A tyrosine lies amid the helices of our binding site, on a carrier domain-containing protein from Kitasatospora phosalacinea, with a run of nonpolar side chains beside it. We approach it with a 66-residue helical minibinder.

Target: MPTTTPHEARTRLLAWVEANANAPADSTSPLVGTHAVLDSLALISLTLLIEELRGRAIDPEDYADLDRFSSVDNILRHYFTTDEQSDGAPGARA

Starting binder: SEEERERRERIKKRIKQWLDVLEKYIEKLKEMIKNSKGKKKKELEEKLQINMDLRKDLYKVLEELN

Predicted complex (target, then binder):
Amino acid sequence: MPTTTPHEARTRLLAWVEANANAPADSTSPLVGTHAVLDSLALISLTLLIEELRGRAIDPEDYADLDRFSSVDNILRHYFTTDEQSDGAPGARA
Amino acid sequence: SEEERERRERIKKRIKQWLDVLEKYIEKLKEMIKNSKGKKKKELEEKLQINMDLRKDLYKVLEELN
């Protein structure tokens, strides 16, 4: 079960979204809803990429909350945040 | 090709899983709307519309993949 770092996941998810969006996109661009930059097939394909990067399936309950998939930032927040990995390394500058 | 067929089947399976959850969530939203007023009701109605539009699109994609 390969585990992708949050930094690598962000890079790959954003690259994928930029390549598959119908408009220029960034990590805050809407992925669902009226203004979504992805069509529905692309959105479904993105969930397959999320699972690939996670190394495990998305819990079915998560599909009831589209906010989880509403942007690359939200995907990262819900699926690729770990407590043991501190992005705030400034506290460890010693 | 076999790889293309396998990806198509994975996508179809994902669509079916998503639709199952969406149907339940759409019904939940409808019930919440019945008991809501004002700004909260408007927010729920917008959320309902987004989920219903997604449901429609997922059925369309599923049909195209068959």

Every structure and binding outcome here is a computational estimate, and none has been measured. Each candidate is made from, and compared with, the incumbent, our best design so far.

Problem. Will W18→Y let the binder engage the target more strongly?

Solution. No, less strongly, by prediction. In the binder's first helix, W18 covers target L43, I44, T47, Y63 and L66. With tyrosine, no reliable pose emerges; a smaller ring with a polar tip may suit this greasy patch poorly.

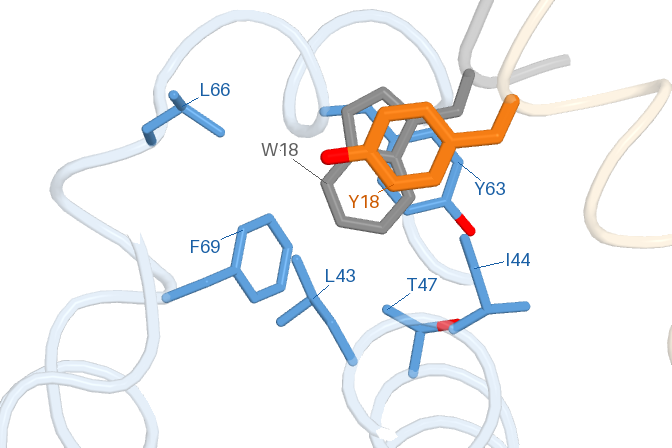
W18→Y beside target L43, I44, T47, Y63 and L66, with the old side chain gray, the new one orange and target residues blue. Throughout, dashed lines are the polar contacts of just the one model drawn; the text counts only contacts that most of the models share.

Problem. Where does R14→D/I50→V land relative to the incumbent?

Solution. Far below it in predicted binding, with no dependable pose. Binder R14 hydrogen-bonds to target T47 and Y63 and forms a salt bridge with E51, while I50, in the second helix, rests on target G33. A short acid facing E51 is the likelier culprit, though the mutations are not separated.

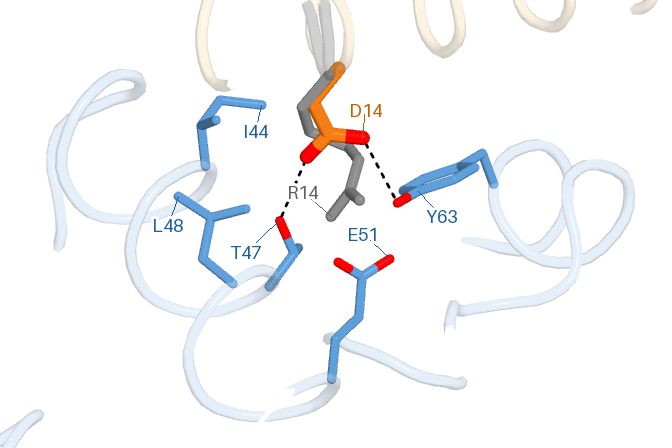
R14→D near target I44, T47, E51 and Y63.

Problem. Might R7→V/I11→V be expected to bind more poorly?

Solution. Yes, poorer binding is expected. Binder R7 grazes target S45 and L48, and I11 lies against target L41. The shorter valines lose the first contact and loosen the second.

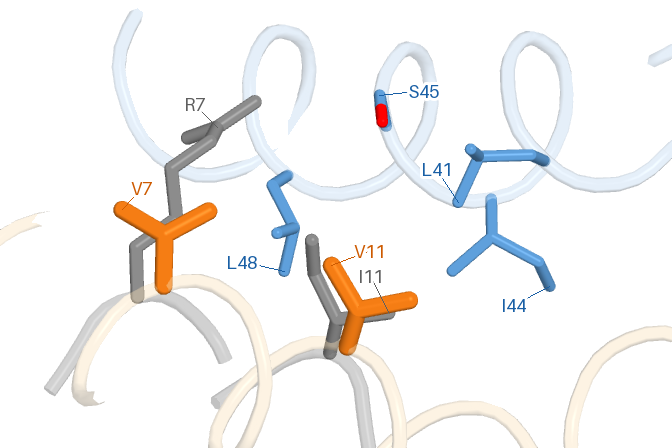
R7→V/I11→V near target L41, I44, S45 and L48.

Problem. Where does I15→V stand against the incumbent?

Solution. Level with it, as modelled. Both side chains meet target I44, so the extra carbon seems dispensable.

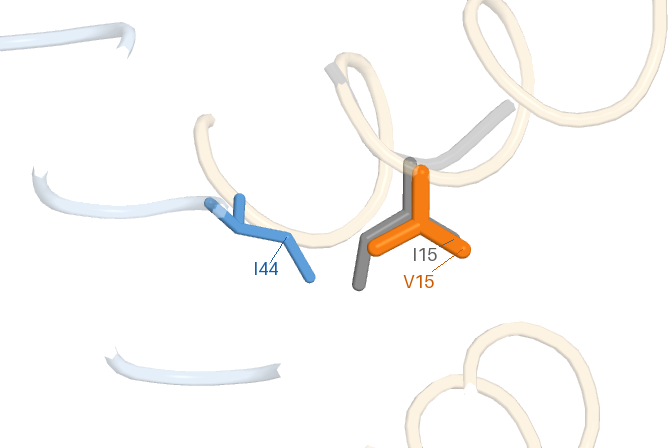
I15→V beside target I44.

Problem. What's the binding verdict on W18→R/L58→F?

Solution. Unfavorable: much weaker predicted binding, and no credible pose. A charge replaces the tryptophan on the nonpolar patch, and a bulky ring replaces binder L58 against target I44. Either could be responsible.

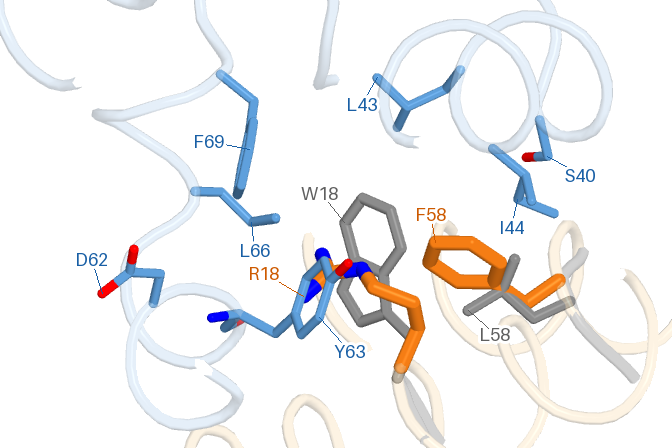
W18→R/L58→F laid onto the earlier design's pose, near target L43, I44, Y63 and L66.

Problem. Will R10→P/L54→F strengthen the binder's hold?

Solution. No, the computed hold is about the same. Binder position 10 only brushes target L48 either way. F54 keeps the leucine's contact with target L66 and adds L43, so a ring appears to fit, though proline's strain on the helix could mask a benefit.

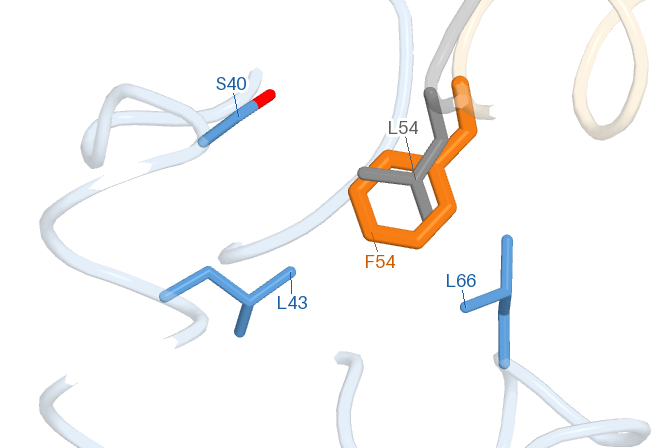
L54→F beside target S40, L43 and L66.

Problem. Where does I15→V/L22→I land?

Solution. On par with the incumbent, by prediction. Binder V15 still meets target I44, and position 22 still skims target Y63. These conservative swaps leave the contacts much as they were.

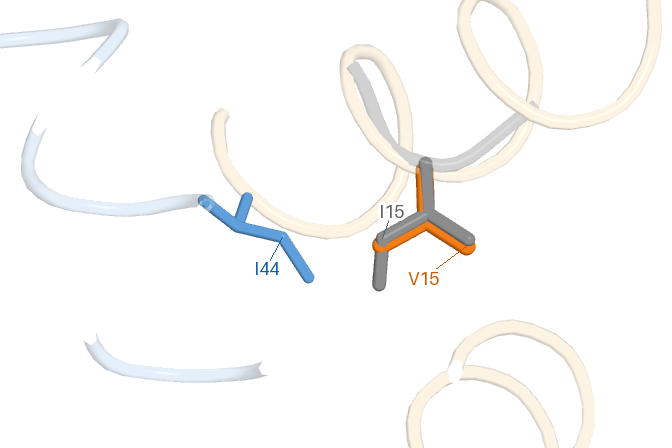
I15→V next to target I44.

Problem. Might Y25→S be expected to bind more poorly?

Solution. No; it should bind better, and it becomes the incumbent. Both residues touch target A64, so the contacts alone do not explain the gain. Perhaps a small side chain settles more easily at this edge of the site.

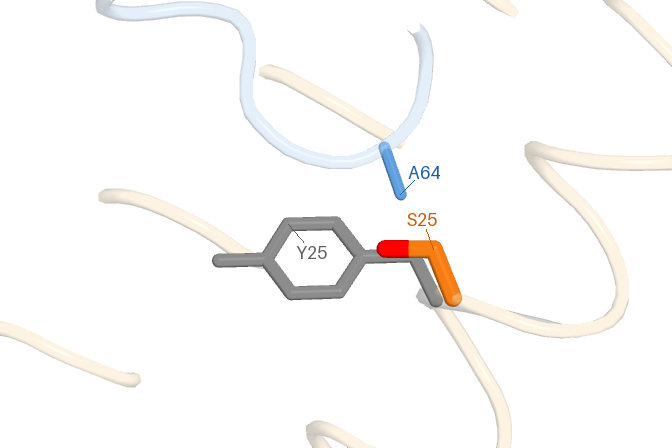
Y25→S beside target A64.

Problem. Where does S25→P/I50→L stand against the incumbent?

Solution. Level with it in the prediction. Proline, also compact, stays on target A64. Binder I50 now only grazes target V32, G33 and L66; leucine sits more firmly on G33, without a net gain for the pair.

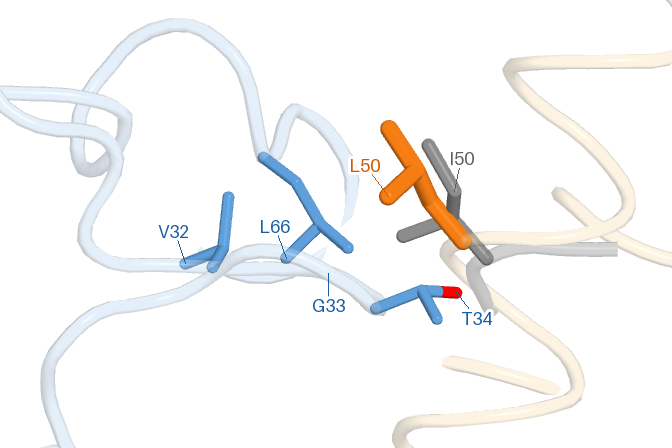
I50→L near target V32, G33 and L66.

Problem. What's the verdict on I15→W?

Solution. Unfavorable: weaker computed binding. Tryptophan keeps target I44 and reaches L48 too, but its bulk may disturb how the binder's helix lies. Touching more is no guarantee of fitting better.

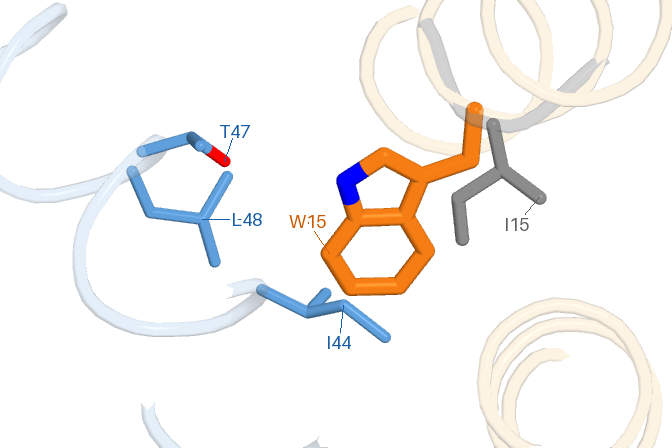
I15→W near target I44, T47 and L48, with the old binder laid onto the new pose.

Problem. Will V21→L/L58→I engage the target more strongly?

Solution. No, less strongly, as modelled. Binder V21 meets target P60, Y63 and A64, whereas leucine loses A64. I58 keeps target I44, but binder D57 loses its hydrogen bond to target S40. Either mutation may have shifted the fit.

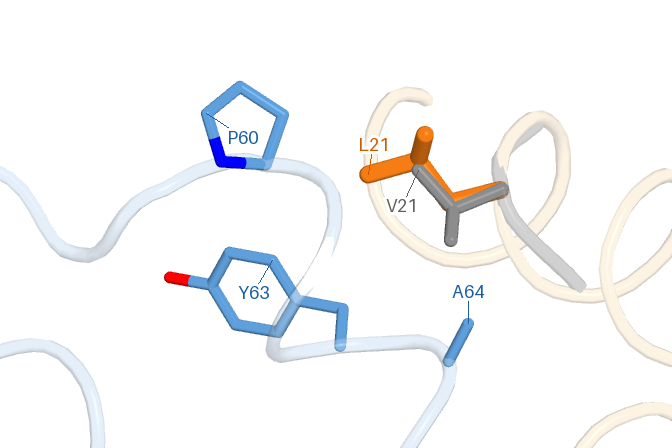
V21→L near target P60, Y63 and A64.

Problem. Where does I11→V land on its own?

Solution. On par in predicted binding, although firm contact with target L41 and I44 fades to a light touch. This points toward R7→V in the earlier pair, though the incumbent has since changed.

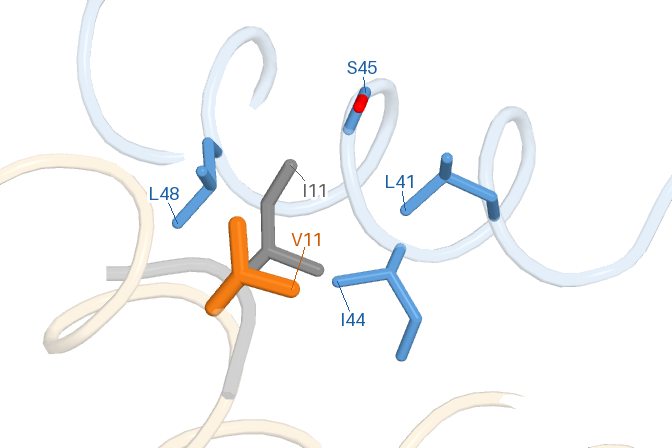
I11→V near target L41, I44 and L48.

Problem. Might Q17→E/W18→M be expected to bind more poorly?

Solution. No; it should bind better, and both mutations carry forward. Binder position 17 has no lasting target contact before or after. Methionine gives up tryptophan's broad coverage and its hydrogen bond to the backbone of target Y63, keeping only packing against Y63. The contacts do not explain this result. A flexible, nonpolar chain may adapt where tyrosine and arginine do not, but E17 could also contribute.

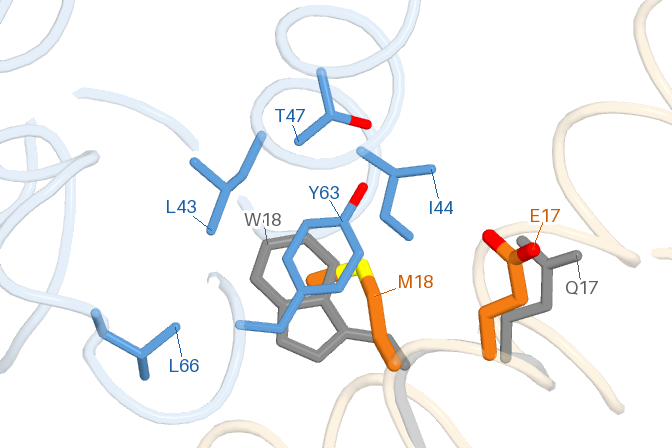
Q17→E/W18→M near target L43, I44, T47, Y63 and L66.

Problem. Where does I15→L/L54→K stand against the incumbent?

Solution. Far behind it, by prediction. Binder L15 keeps target I44. K54 still meets target L66 and gains a hydrogen bond to S40, while binder E17 picks up target P60 and Y63. Burying lysine's charge may cost more than these contacts repay, though L15 is not cleared.

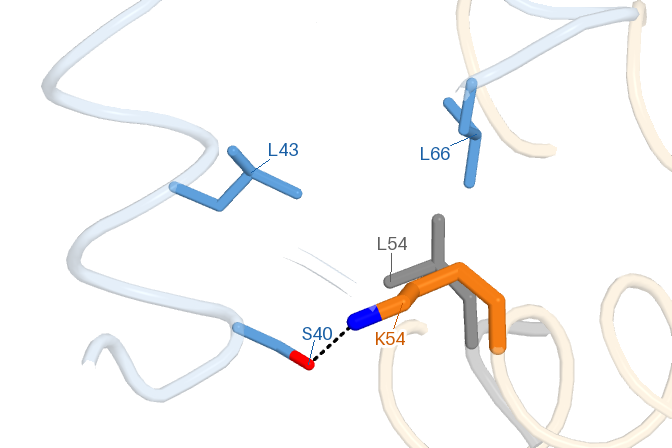
L54→K near target S40, L43 and L66.

Problem. What's the binding verdict on D57→Y?

Solution. Unfavorable: much weaker predicted binding. Binder D57 hydrogen-bonds to target S40, and with tyrosine no trustworthy pose remains. A short hydrogen-bond acceptor seems to fit where a large ring cannot.

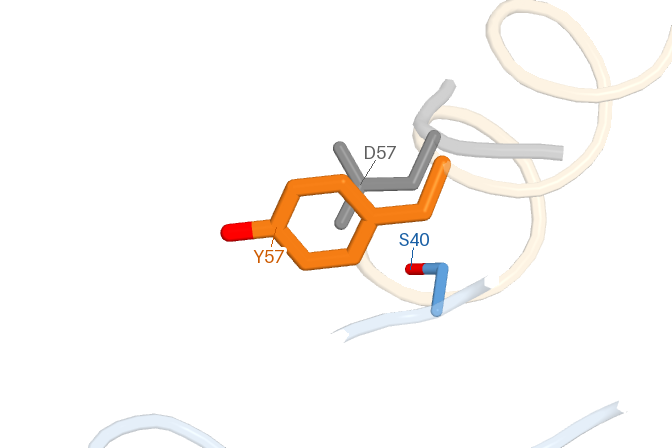
D57→Y beside target S40.

Problem. Will R14→W/V61→E let the binder engage more strongly?

Solution. No, far less strongly by prediction, and the pose is uncertain. Tryptophan cannot replace arginine's salt bridge to target E51. Glutamate brings a charge to where binder V61 grazes target S40, L41 and I44. Both are plausible liabilities.

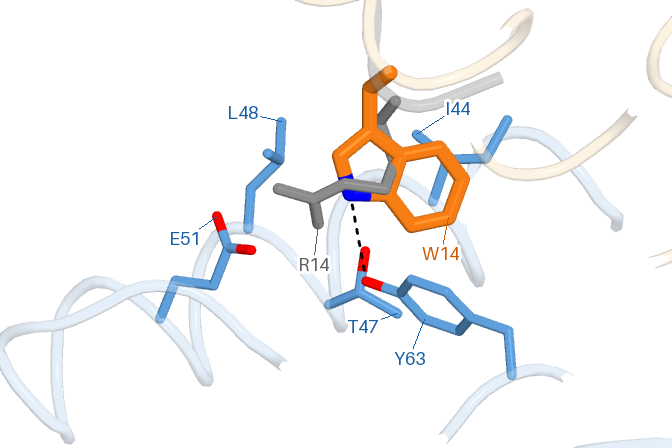
R14→W near target I44, T47, E51 and Y63.

Problem. Where does V61→I land?

Solution. Above the incumbent in computed binding, so it takes over. One more carbon near the binder's end turns a glancing touch into packing on target S40 and L41. Binder D57 also settles against S40, although I11 loosens from target L41 and I44. Isoleucine probably fills a small gap.

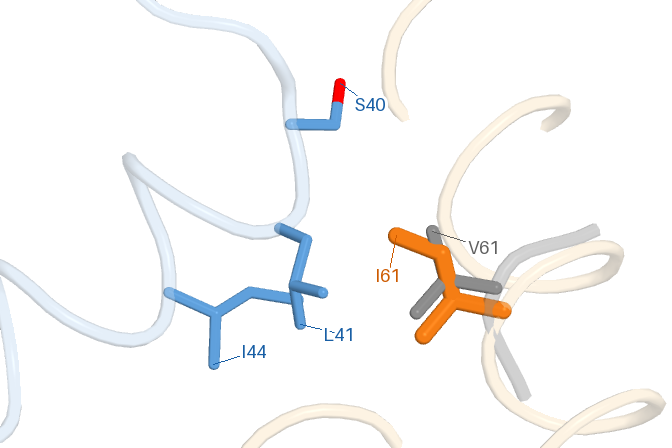
V61→I near target S40, L41 and I44.

Problem. Might R8→T/V21→A be expected to bind more poorly?

Solution. No; it should bind better, and we keep both. Binder position 8 stays clear of the target, and A21 retains target Y63 and A64. Elsewhere, binder R7 gains a hydrogen bond to target S45, I11 regains target I44, and L22 meets target L66. Alanine may let the helix sit closer, consistent with the setback involving leucine, but neither mutation is isolated.

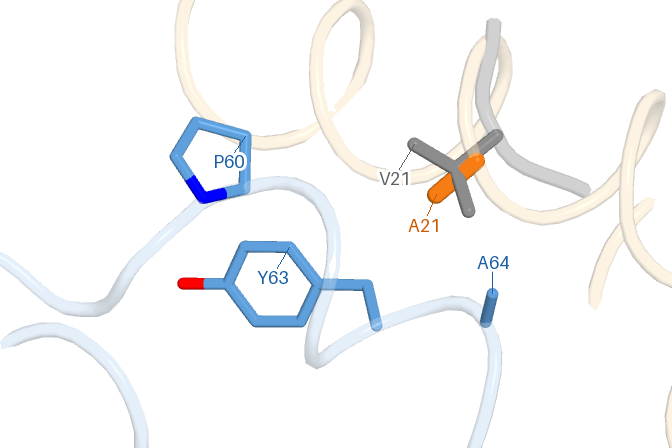
V21→A near target P60, Y63 and A64.

Problem. Where does N51→Y stand against the incumbent?

Solution. Level with it, as modelled. Binder N51 barely reaches target L66, while tyrosine packs against it and hydrogen-bonds to its backbone. These added contacts bring no evident benefit, and N51 stays.

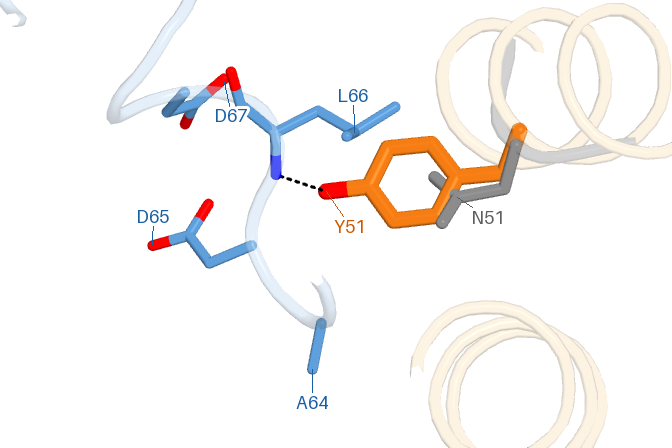
N51→Y near target A64, D65, L66 and D67.

The best design overall carries R8→T/Q17→E/W18→M/V21→A/Y25→S/V61→I. Its modelled interface is confident, and its predicted binding is far better than the starting binder's.

Final binder: SEEERERTERIKKRIKEMLDALEKSIEKLKEMIKNSKGKKKKELEEKLQINMDLRKDLYKILEELN

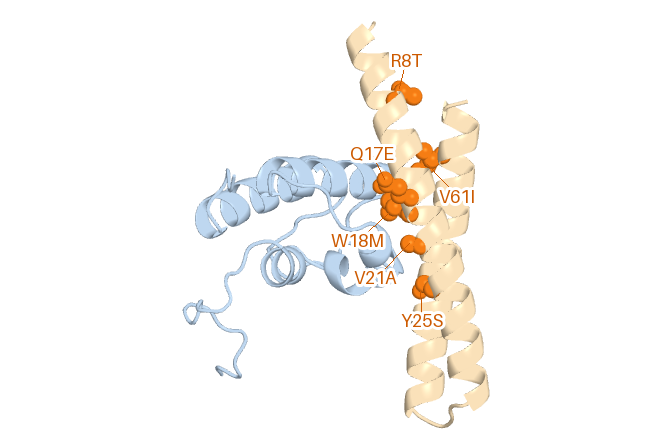
The final complex, with the target pale blue, the binder pale orange and side chains that differ from the start as orange spheres.

So what does this target want? The predictions favor a nonpolar core of moderate side chains: binder I11, I15, L58 and I61 over target L41 and I44, M18 on target Y63, and L22 and L54 on target L66. Valine is tolerated at 11 or 15, while isoleucine does better than valine at 61. Facing target A64, they favor small residues, A21 and S25, the latter hydrogen-bonding to its backbone in the final model.

Around that core, they favor keeping binder R14 against target T47, E51 and Y63, and binder D57 on target S40. In the final model, binder R7 also bonds to target S45, and binder K47 forms a salt bridge with target D67. The predictions argue against large rings at binder positions 15 and 57, against tyrosine at 18 and, less certainly because those mutations come in pairs, against replacing R14 or putting charges at 18, 54 and 61.